Shaping an antibody to the small subunit of Rubisco

How does an antibody hold a surface where charged side chains, greasy side chains and exposed backbone lie side by side? Each asks for a different partner, and each must give up water to accept one. That is the problem posed by our site, a patch of strand, helix and loop on the small subunit of cyanobacterial ribulose bisphosphate carboxylase.

Here is the target: MNGSLTIAWIREVLSQKFYIGVEQADTRRFRANSWSDCGVIRATQEEEAIAAVAQLLQRYPHQYVRLFSINPGTRQRGSGLVIQQPDVL

And here is the starting antibody Fv: VH: EVQLVESGGGLVQPKGSLKLSCAASGFTFGDYEMNWVRQAPGKGLEWVARIRPKSKNYATYYADSVKDRFTISRDDSQSMLYLQMNNLKTEDTAMYYCVRDEETLTARGSIYLIVYWGQGTLVTVSA VL: DIQMTQSTSSLSASLGDRVTISCRASQDIRSKLNWYQQKPDGTVKVLIYYANNLDSGVPSRFSGSGSGTDYSLTISNLEQEDIATYFCQQAYKNYWTFGGGTKLEIK

A model of the two together, with the target as the first chain:
């Protein structure tokens, strides 16, 4: 995980009062652009959101993990950030 | 935009049957658990039934009050949720809501949370 | 099935008051409890999830506490907009159970 890029992204999303959606994919699904929903982070505090992401990464240690913003008013999702890639081996 | 639109409510006699439908749009329907929740006039919310996605083998769950009389089902290709209601009783009179729950992630783990509600369809069971 | 009991079905309080709404589970639900607000027009929204996490956009005068079988929702500094019915809901199993609801009125 690129911690400083991820933290900056989370900070920006929370400043907009958006939620954080989470998706994961194994290598086969990633190559097929086929992501599975992992849930939503609704935290309003940066520390809480970072802790939730850290727990999620432990749950999917060998997957691609992508975050994306969710505008709760319009319900539209924004562009995402891949924050984890599986090890090559 | 997530939209859930119920239909199929109406007036029915006791011991009768009725099938409710819910048309879903604005999300990948097949990825989500779907539920029916009802509210009798002047009363509280009562969860009725839940069906999980294909990834969880379409597992189903029912409130004790409706078990063996109601059947929840889904058609992922058409983004439709259904509730078949048999052997209806006057206490089944309620507004029936199609609802989507979703997994919410926290530092302690995850929890499912009912976030999206349809506008409801009224079922009246009266002699 | 897990039963959820809100022993107070209706509550009357004054503006500015602090009120506490109780919810008891028939077994340990490991803090997997949510609180919902239903406004008089019938619309329902999340207030608190996982016993004590405030959902985004919910005023900080709302708070949740409890663990095991005993949970509570506290509303401090009551405002007119808080007229609503409040429901707890267990999310510990793969089925859900609501409490009976507590209707709050401002006198």
């Amino acid at each position: 995980m690129n911690g400083s890029l991820t933290i900056a992204w989370i900070r920006e999303v929370l400043s907009q009062k958006f939620y954080i959606g989470v998706e994961q994919a194994d290598t086969r699904r990633f190559r097929a652009n086929s992501w599975s929903d992992c849930g939503v982070i609704r935290a309003t505090q940066e520390e809480e959101a970072i802790a939730a992401v850290a727990q999620l990464l432990q749950r999917y240690p060998h997957q691609y993990v992508r975050l994306f913003s969710i505008n709760p008013g319009t319900r539209q999702r924004g562009s995402g950030l891949v924050i984890q890639q599986p090890d090559v081996l | 935009e997530v939209q859930l639109v119920e239909s199929g409510g109406g007036l029915v006699q006791p011991k009768g049957s009725l099938k409710l439908s819910c048309a879903a749009s604005g999300f990948t329907f097949g990825d989500y658990e779907m539920n029916w929740v009802r509210q009798a006039p002047g009363k509280g919310l009562e969860w009725v039934a839940r069906i999980r996605p294909k990834s969880k083998n379409y597992a189903t769950y029912y409130a004790d009050s409706v078990k063996d009389r109601f059947t929840i089902s889904r058609d992922d290709s058409q983004s439709m949720l259904y509730l078949q209601m048999n052997n209806l009783k006057t206490e089944d009179t309620a507004m029936y809501y199609c609802v989507r729950d979703e997994e919410t992630l926290t530092a302690r783990g995850s929890i499912y949370l009912i976030v999206y509600w349809g506008q409801g369809t009224l079922v009246t069971v009266s002699a | 099935d897990i039963q959820m009991t809100q022993s107070t079905s209706s509550l009357s309080a004054s503006l500015g008051d602090r009120v506490t709404i109780s919810c008891r589970a028939s077994q340990d639900i490991r803090s997997k409890l949510n609180w919902y607000q239903q406004k008089p027009d019938g619309t329902v929204k999340v207030l608190i999830y996982y016993a004590n996490n405030l959902d985004s956009g919910v005023p900080s005068r709302f708070s949740g506490s409890g663990s095991g079988t005993d949970y509570s929702l506290t509303i401090s500094n009551l405002e007119q907009e808080d007229i609503a019915t409040y429901f707890c809901q267990q999310a510990y199993k793969n089925y859900w159970t609501f409490g009976g609801g507590t209707k709050l009125e401002i006198k």

Every structure we discuss, and every gain, loss or lack of effect, is a computational estimate rather than a measurement. Numbering runs sequentially along each chain. Antibody residues are labelled heavy or light, and the rest belong to the target. We compare each mutant with the baseline, the best design so far.

We begin by changing light aspartate 55 to tryptophan. This CDR-L2 aspartate forms a salt bridge with the target's Arg42. Predicted binding is sharply reduced, and the replacement is dropped. No reliable bound structure emerges, so we can only infer that the arginine needs its acidic partner, or that an indole is too bulky here.

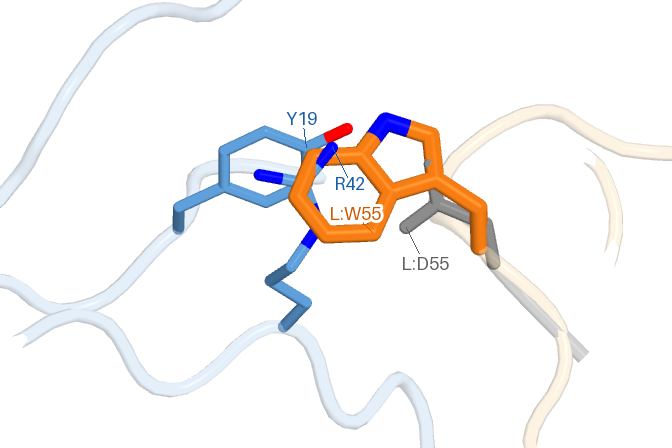
Light aspartate 55 to tryptophan, laid onto the earlier pose near Tyr19 and Arg42, with the old side chain gray, the new one orange and target residues blue. In every panel, a dashed line is a polar contact in that particular model; some don't hold up in repeat predictions, and the text doesn't count them.

Next we pair heavy threonine 106 to glycine with light tyrosine 49 to asparagine. The threonine, in CDR-H3, grazes Ala52 and Gln55, while the framework tyrosine lies against Arg42. Predicted affinity falls, so we keep neither. The glycine remains peripheral, and the asparagine hardly reaches Arg42. A few contacts appear elsewhere, but losing the ring beside the arginine, or loosening the loop, may cost more.

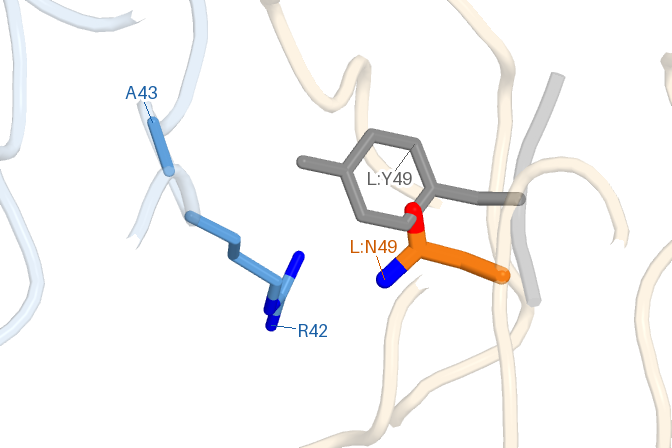
Light tyrosine 49 to asparagine, with the target's Arg42 and Ala43.

Now take heavy glutamate 103 to tryptophan with heavy alanine 107 to serine. The glutamate makes a salt bridge with Arg59 and a backbone hydrogen bond with Val40, and the alanine rests on Ala51. Together they are predicted to diminish binding, and the baseline stands. The serine sits against Glu48. The tryptophan keeps the backbone bond and covers Cys38, Gly39 and Arg59, but the salt bridge is gone and heavy Leu105 slips off Val22, Gly39 and Val40. The new packing probably cannot repay those losses.

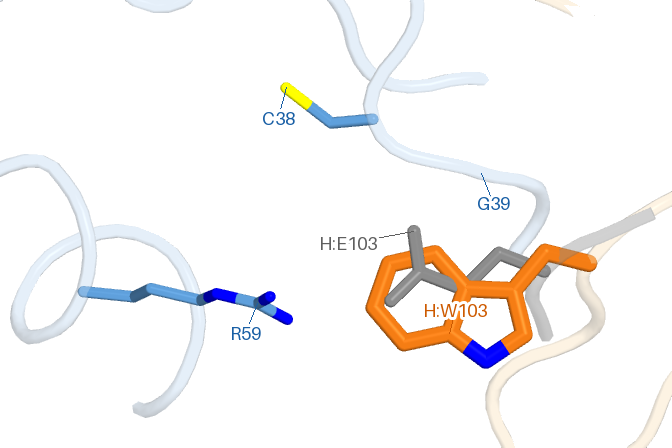
Heavy glutamate 103 to tryptophan, with the target's Cys38, Gly39 and Arg59.

Heavy alanine 107 to serine returns, now with light asparagine 53 to phenylalanine. The alanine touches Ala51, as before, and the asparagine only brushes Glu48. Predicted binding is improved, and both replacements enter the baseline. The serine keeps the Ala51 contact and hydrogen-bonds to Glu48 through both hydroxyl and backbone, while the phenylalanine leans on that same glutamate. A small donor is a natural match for a carboxylate, though this pair cannot tell us which replacement matters more.

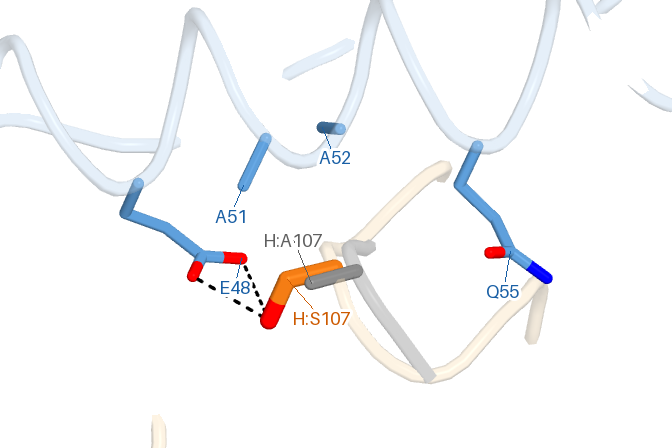
Heavy alanine 107 to serine, with the target's Glu48, Ala51, Ala52 and Gln55.

What about heavy threonine 106 to histidine? The threonine makes only glancing contact with Glu48, Ala52 and Gln55. The replacement is predicted to be very harmful, and we leave it behind. Histidine touches the target just as lightly, but heavy Ser107 and light Phe53 both lose hold of Glu48. Given the glycine mutant too, threonine may be what keeps this stretch of loop in shape.

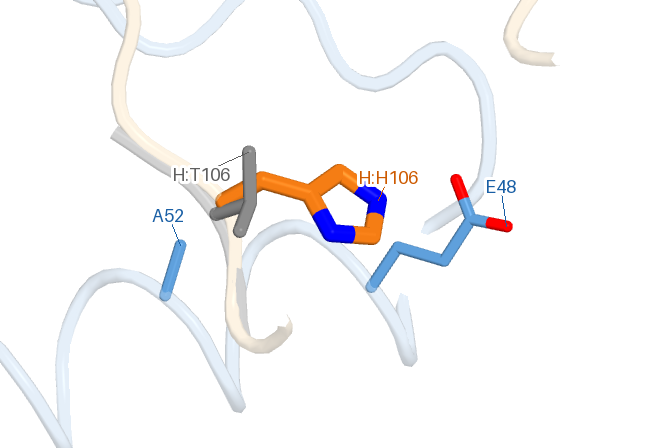
Heavy threonine 106 to histidine, with the target's Glu48 and Ala52.

We move to CDR-L2 and change light serine 56 to tyrosine. The serine rests against Tyr19. Predicted binding is essentially unchanged, so the serine stays. The tyrosine spreads across Lys17, Tyr19, Thr44 and Pro72, but touching more of the target evidently need not help.

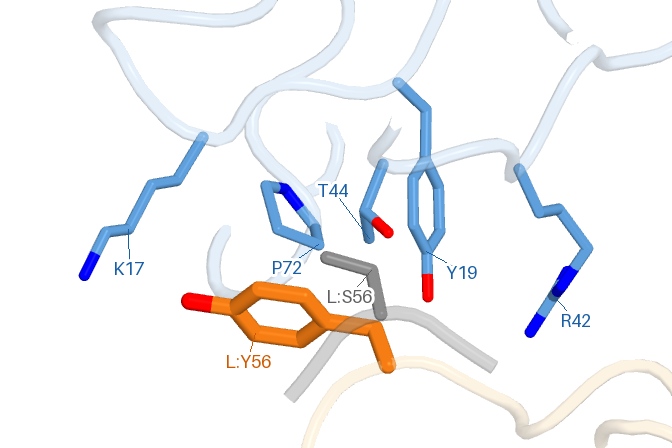
Light serine 56 to tyrosine, with the target's Lys17, Tyr19, Arg42, Thr44 and Pro72.

Consider heavy serine 110 to valine, at a CDR-H3 position that scarcely meets Arg59. Predicted affinity falls steeply, and the baseline holds. Valine is equally remote from the arginine, yet heavy Leu105 loses contact with the target's Leu56. The contacts hardly explain so large an effect. Perhaps the loop needs a small hydroxyl side chain here to hold its conformation.

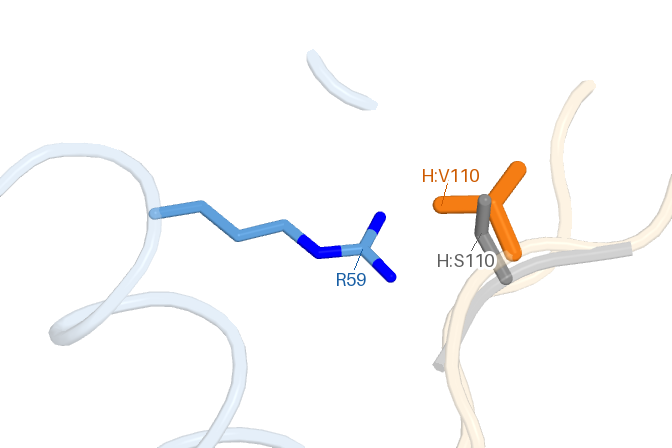
Heavy serine 110 to valine, with the target's Arg59.

Another mutant combines heavy serine 107 to arginine with heavy leucine 113 to serine. The old serine bonds to Glu48 and touches Ala51, and the leucine presses on Arg42. Predicted binding is much weaker, and both are discarded. The antibody adopts a different pose, with the new arginine against Leu57 and Gln58 and the new serine making no consistent contact. We might have expected arginine to pair with Glu48, but its length, the missing leucine, or both seem to unseat the loop.

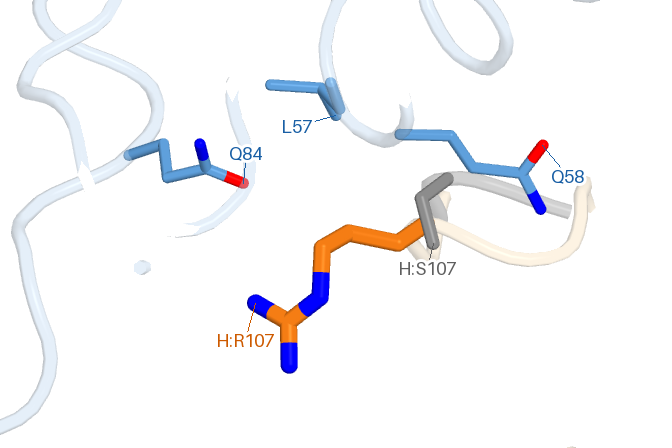
Heavy serine 107 to arginine, with the old binder laid onto the new pose near the target's Leu57, Gln58 and Gln84.

Now we try heavy leucine 105 to histidine with light serine 56 to alanine. The leucine nestles among the target's Val22, Gly39, Val40, Ile41 and Leu56, and pairs with Val40 backbone to backbone. The serine lies on Tyr19. This combination is predicted to boost binding and becomes the baseline. Histidine gives up some greasy contacts, but keeps Gly39, Leu56 and the backbone pairing, and adds a hydrogen bond to the Cys38 backbone. The alanine just skims Arg42 and Thr44. Elsewhere, heavy Ser110 bonds to Arg59, heavy Glu102 and Thr104 settle against Val40, and heavy Leu113 leaves Arg42. A ring that can donate a hydrogen bond plausibly suits this strand, although the alanine may also contribute.

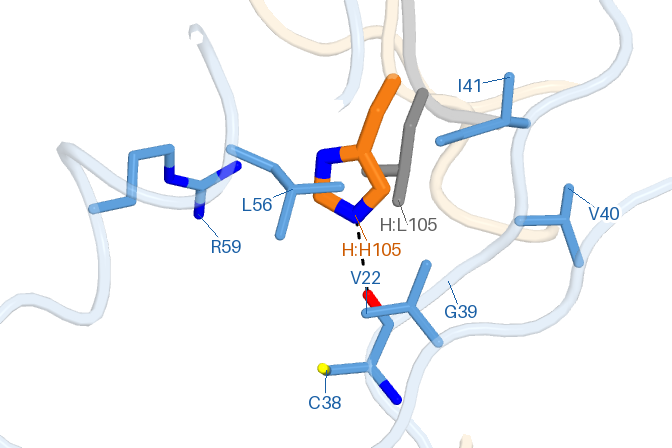
Heavy leucine 105 to histidine, with the target's Val22, Cys38, Gly39, Val40, Ile41, Leu56 and Arg59.

At the same position we go from heavy histidine 105 to tryptophan, replacing the ring that bonds to Cys38 and touches Gly39 and Leu56. Predicted affinity rises, and we carry the tryptophan forward. It preserves those contacts and the Val40 pairing while reaching Gln55 and Arg59 on the helix. Heavy Ser107 trades its Ala51 contact for a backbone bond to Gln55, heavy Leu113 returns to Arg42, and light Ala56 meets Tyr19, though the recent packing on Val40 is lost. This replacement comes alone, so it earns the credit. The likely reason is that indole retains a ring NH while filling more space between strand and helix.

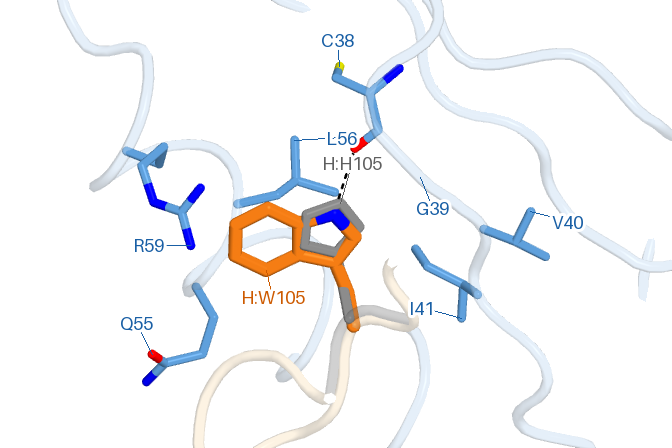
Heavy histidine 105 to tryptophan, with the target's Cys38, Gly39, Val40, Ile41, Gln55, Leu56 and Arg59.

Further along the loop, we combine heavy glycine 109 to phenylalanine with heavy serine 110 to asparagine. The glycine grazes Gln55, and the serine hydrogen-bonds to Arg59. Predicted binding is greatly reduced, so neither survives. The backbones of the phenylalanine and heavy Arg108 now bond to Gln55, but the asparagine loses the bond to Arg59, and heavy Ser107 loses its bonds to Glu48 and Gln55. As with valine at heavy 110, larger residues appear to rearrange the loop.

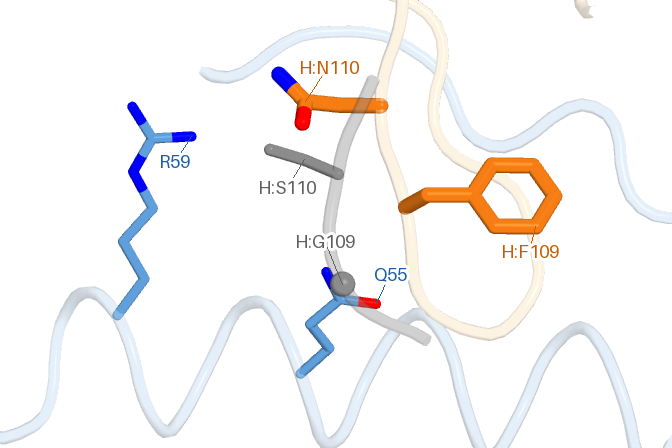
Heavy glycine 109 to phenylalanine and heavy serine 110 to asparagine, with the target's Gln55 and Arg59.

Next come heavy glutamate 102 to glutamine and heavy tryptophan 105 to aspartate. The glutamate forms a salt bridge with Arg42, and the tryptophan spans strand and helix. The pair is predicted to be severely harmful and is set aside. No trustworthy pose is found. Neutralizing a partner of Arg42 could be responsible, as could putting a short, charged side chain beside the target's Leu56.

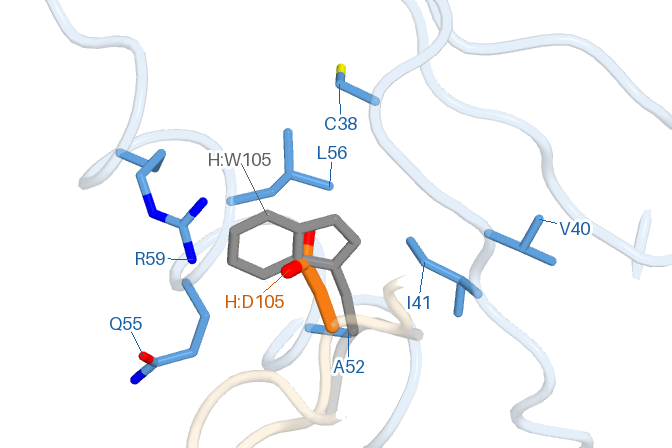
Heavy tryptophan 105 to aspartate, laid onto the earlier pose near the target's Cys38, Val40, Ile41, Ala52, Gln55, Leu56 and Arg59.

In CDR-H1 we change heavy tyrosine 32 to arginine. In the baseline, the tyrosine lies against Asp37 and hydrogen-bonds to it. Predicted affinity hardly moves, and we retain the tyrosine. Arginine keeps the packing and makes a salt bridge with Asp37, so we have probably exchanged one adequate polar partner for another.

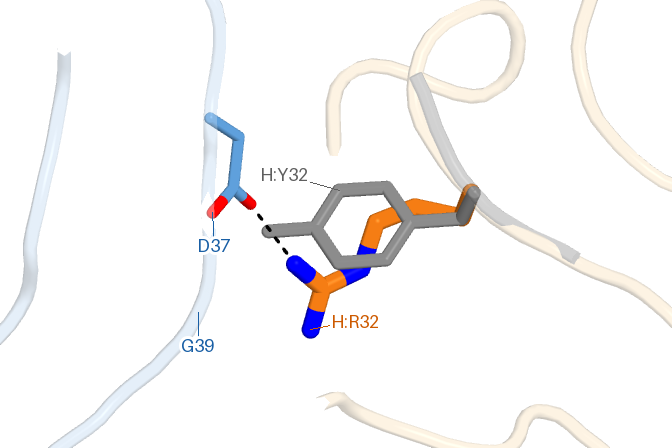
Heavy tyrosine 32 to arginine, with the target's Asp37 and Gly39.

We revisit CDR-L2 with light alanine 56 to arginine, where the alanine touches Tyr19. The replacement is predicted to be harmless but no help, and the alanine remains. Arginine lies along Tyr19 and Thr44 and bonds to the Ala43 backbone. As with tyrosine here, the extra contacts may only offset the cost of desolvating and ordering a larger side chain.

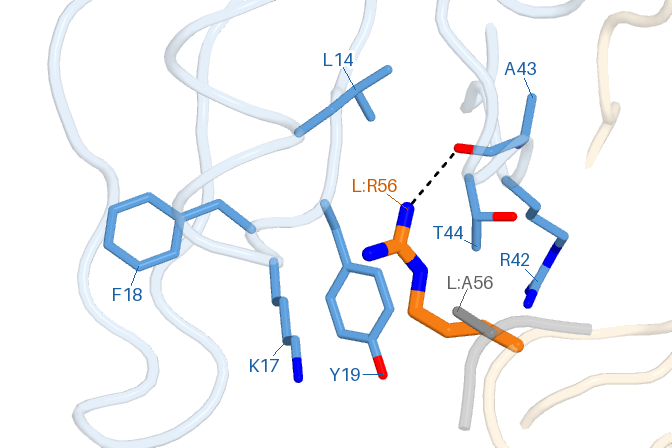
Light alanine 56 to arginine, with the target's Leu14, Lys17, Phe18, Tyr19, Arg42, Ala43 and Thr44.

Nearby, we change light phenylalanine 53 to methionine, removing the ring that leans on Glu48. Predicted binding is about the same, and the baseline is unaltered. Methionine barely reaches the glutamate, so the ring's contact seems dispensable. That hints, without proving it, that heavy Ser107 supplied much of the gain the two made together.

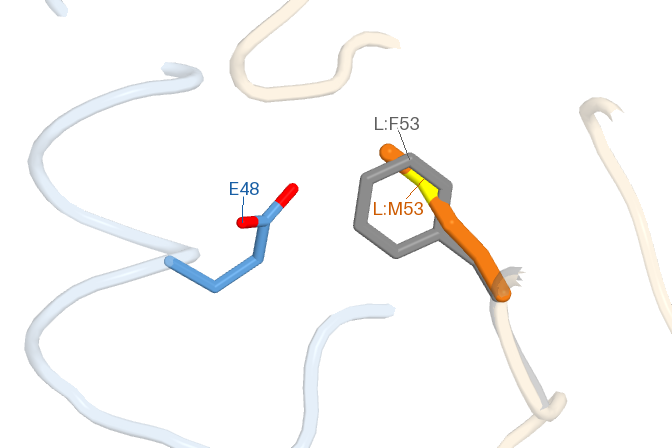
Light phenylalanine 53 to methionine, with the target's Glu48.

The best design therefore carries heavy Trp105 and Ser107 with light Phe53 and Ala56. Its modelled interface is confident, and its predicted binding is far stronger than at the start.

Here is its sequence: VH: EVQLVESGGGLVQPKGSLKLSCAASGFTFGDYEMNWVRQAPGKGLEWVARIRPKSKNYATYYADSVKDRFTISRDDSQSMLYLQMNNLKTEDTAMYYCVRDEETWTSRGSIYLIVYWGQGTLVTVSA VL: DIQMTQSTSSLSASLGDRVTISCRASQDIRSKLNWYQQKPDGTVKVLIYYANFLDAGVPSRFSGSGSGTDYSLTISNLEQEDIATYFCQQAYKNYWTFGGGTKLEIK

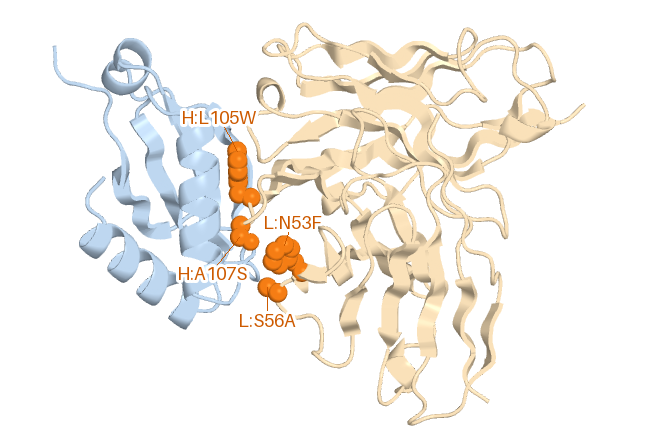
The whole final complex, with the target pale blue, the binder pale orange and side chains that differ from the start as orange spheres.

So what does this target want? The predictions favor a large ring with a hydrogen-bond donor at heavy 105, reaching the Cys38 backbone and the helix, while the backbones of heavy 103 and 105 pair with Val40. They favor keeping acids opposite the arginines: heavy Glu102 and light Asp55 for Arg42, and heavy Glu103 for Arg59. Light Tyr49 and heavy Leu113 pack around Arg42, and a small hydroxyl at heavy 107 suits Glu48.

The predictions allow more freedom at light 53 and 56, and at heavy 32, where either tyrosine or arginine serves Asp37. They argue against trading away the salt bridges, placing an acid at heavy 105, or adding bulk at heavy 106, 107, 109 and 110, though several of these warnings rest on paired replacements. Even a residue that scarcely touches the target may be holding the loop where it needs to be.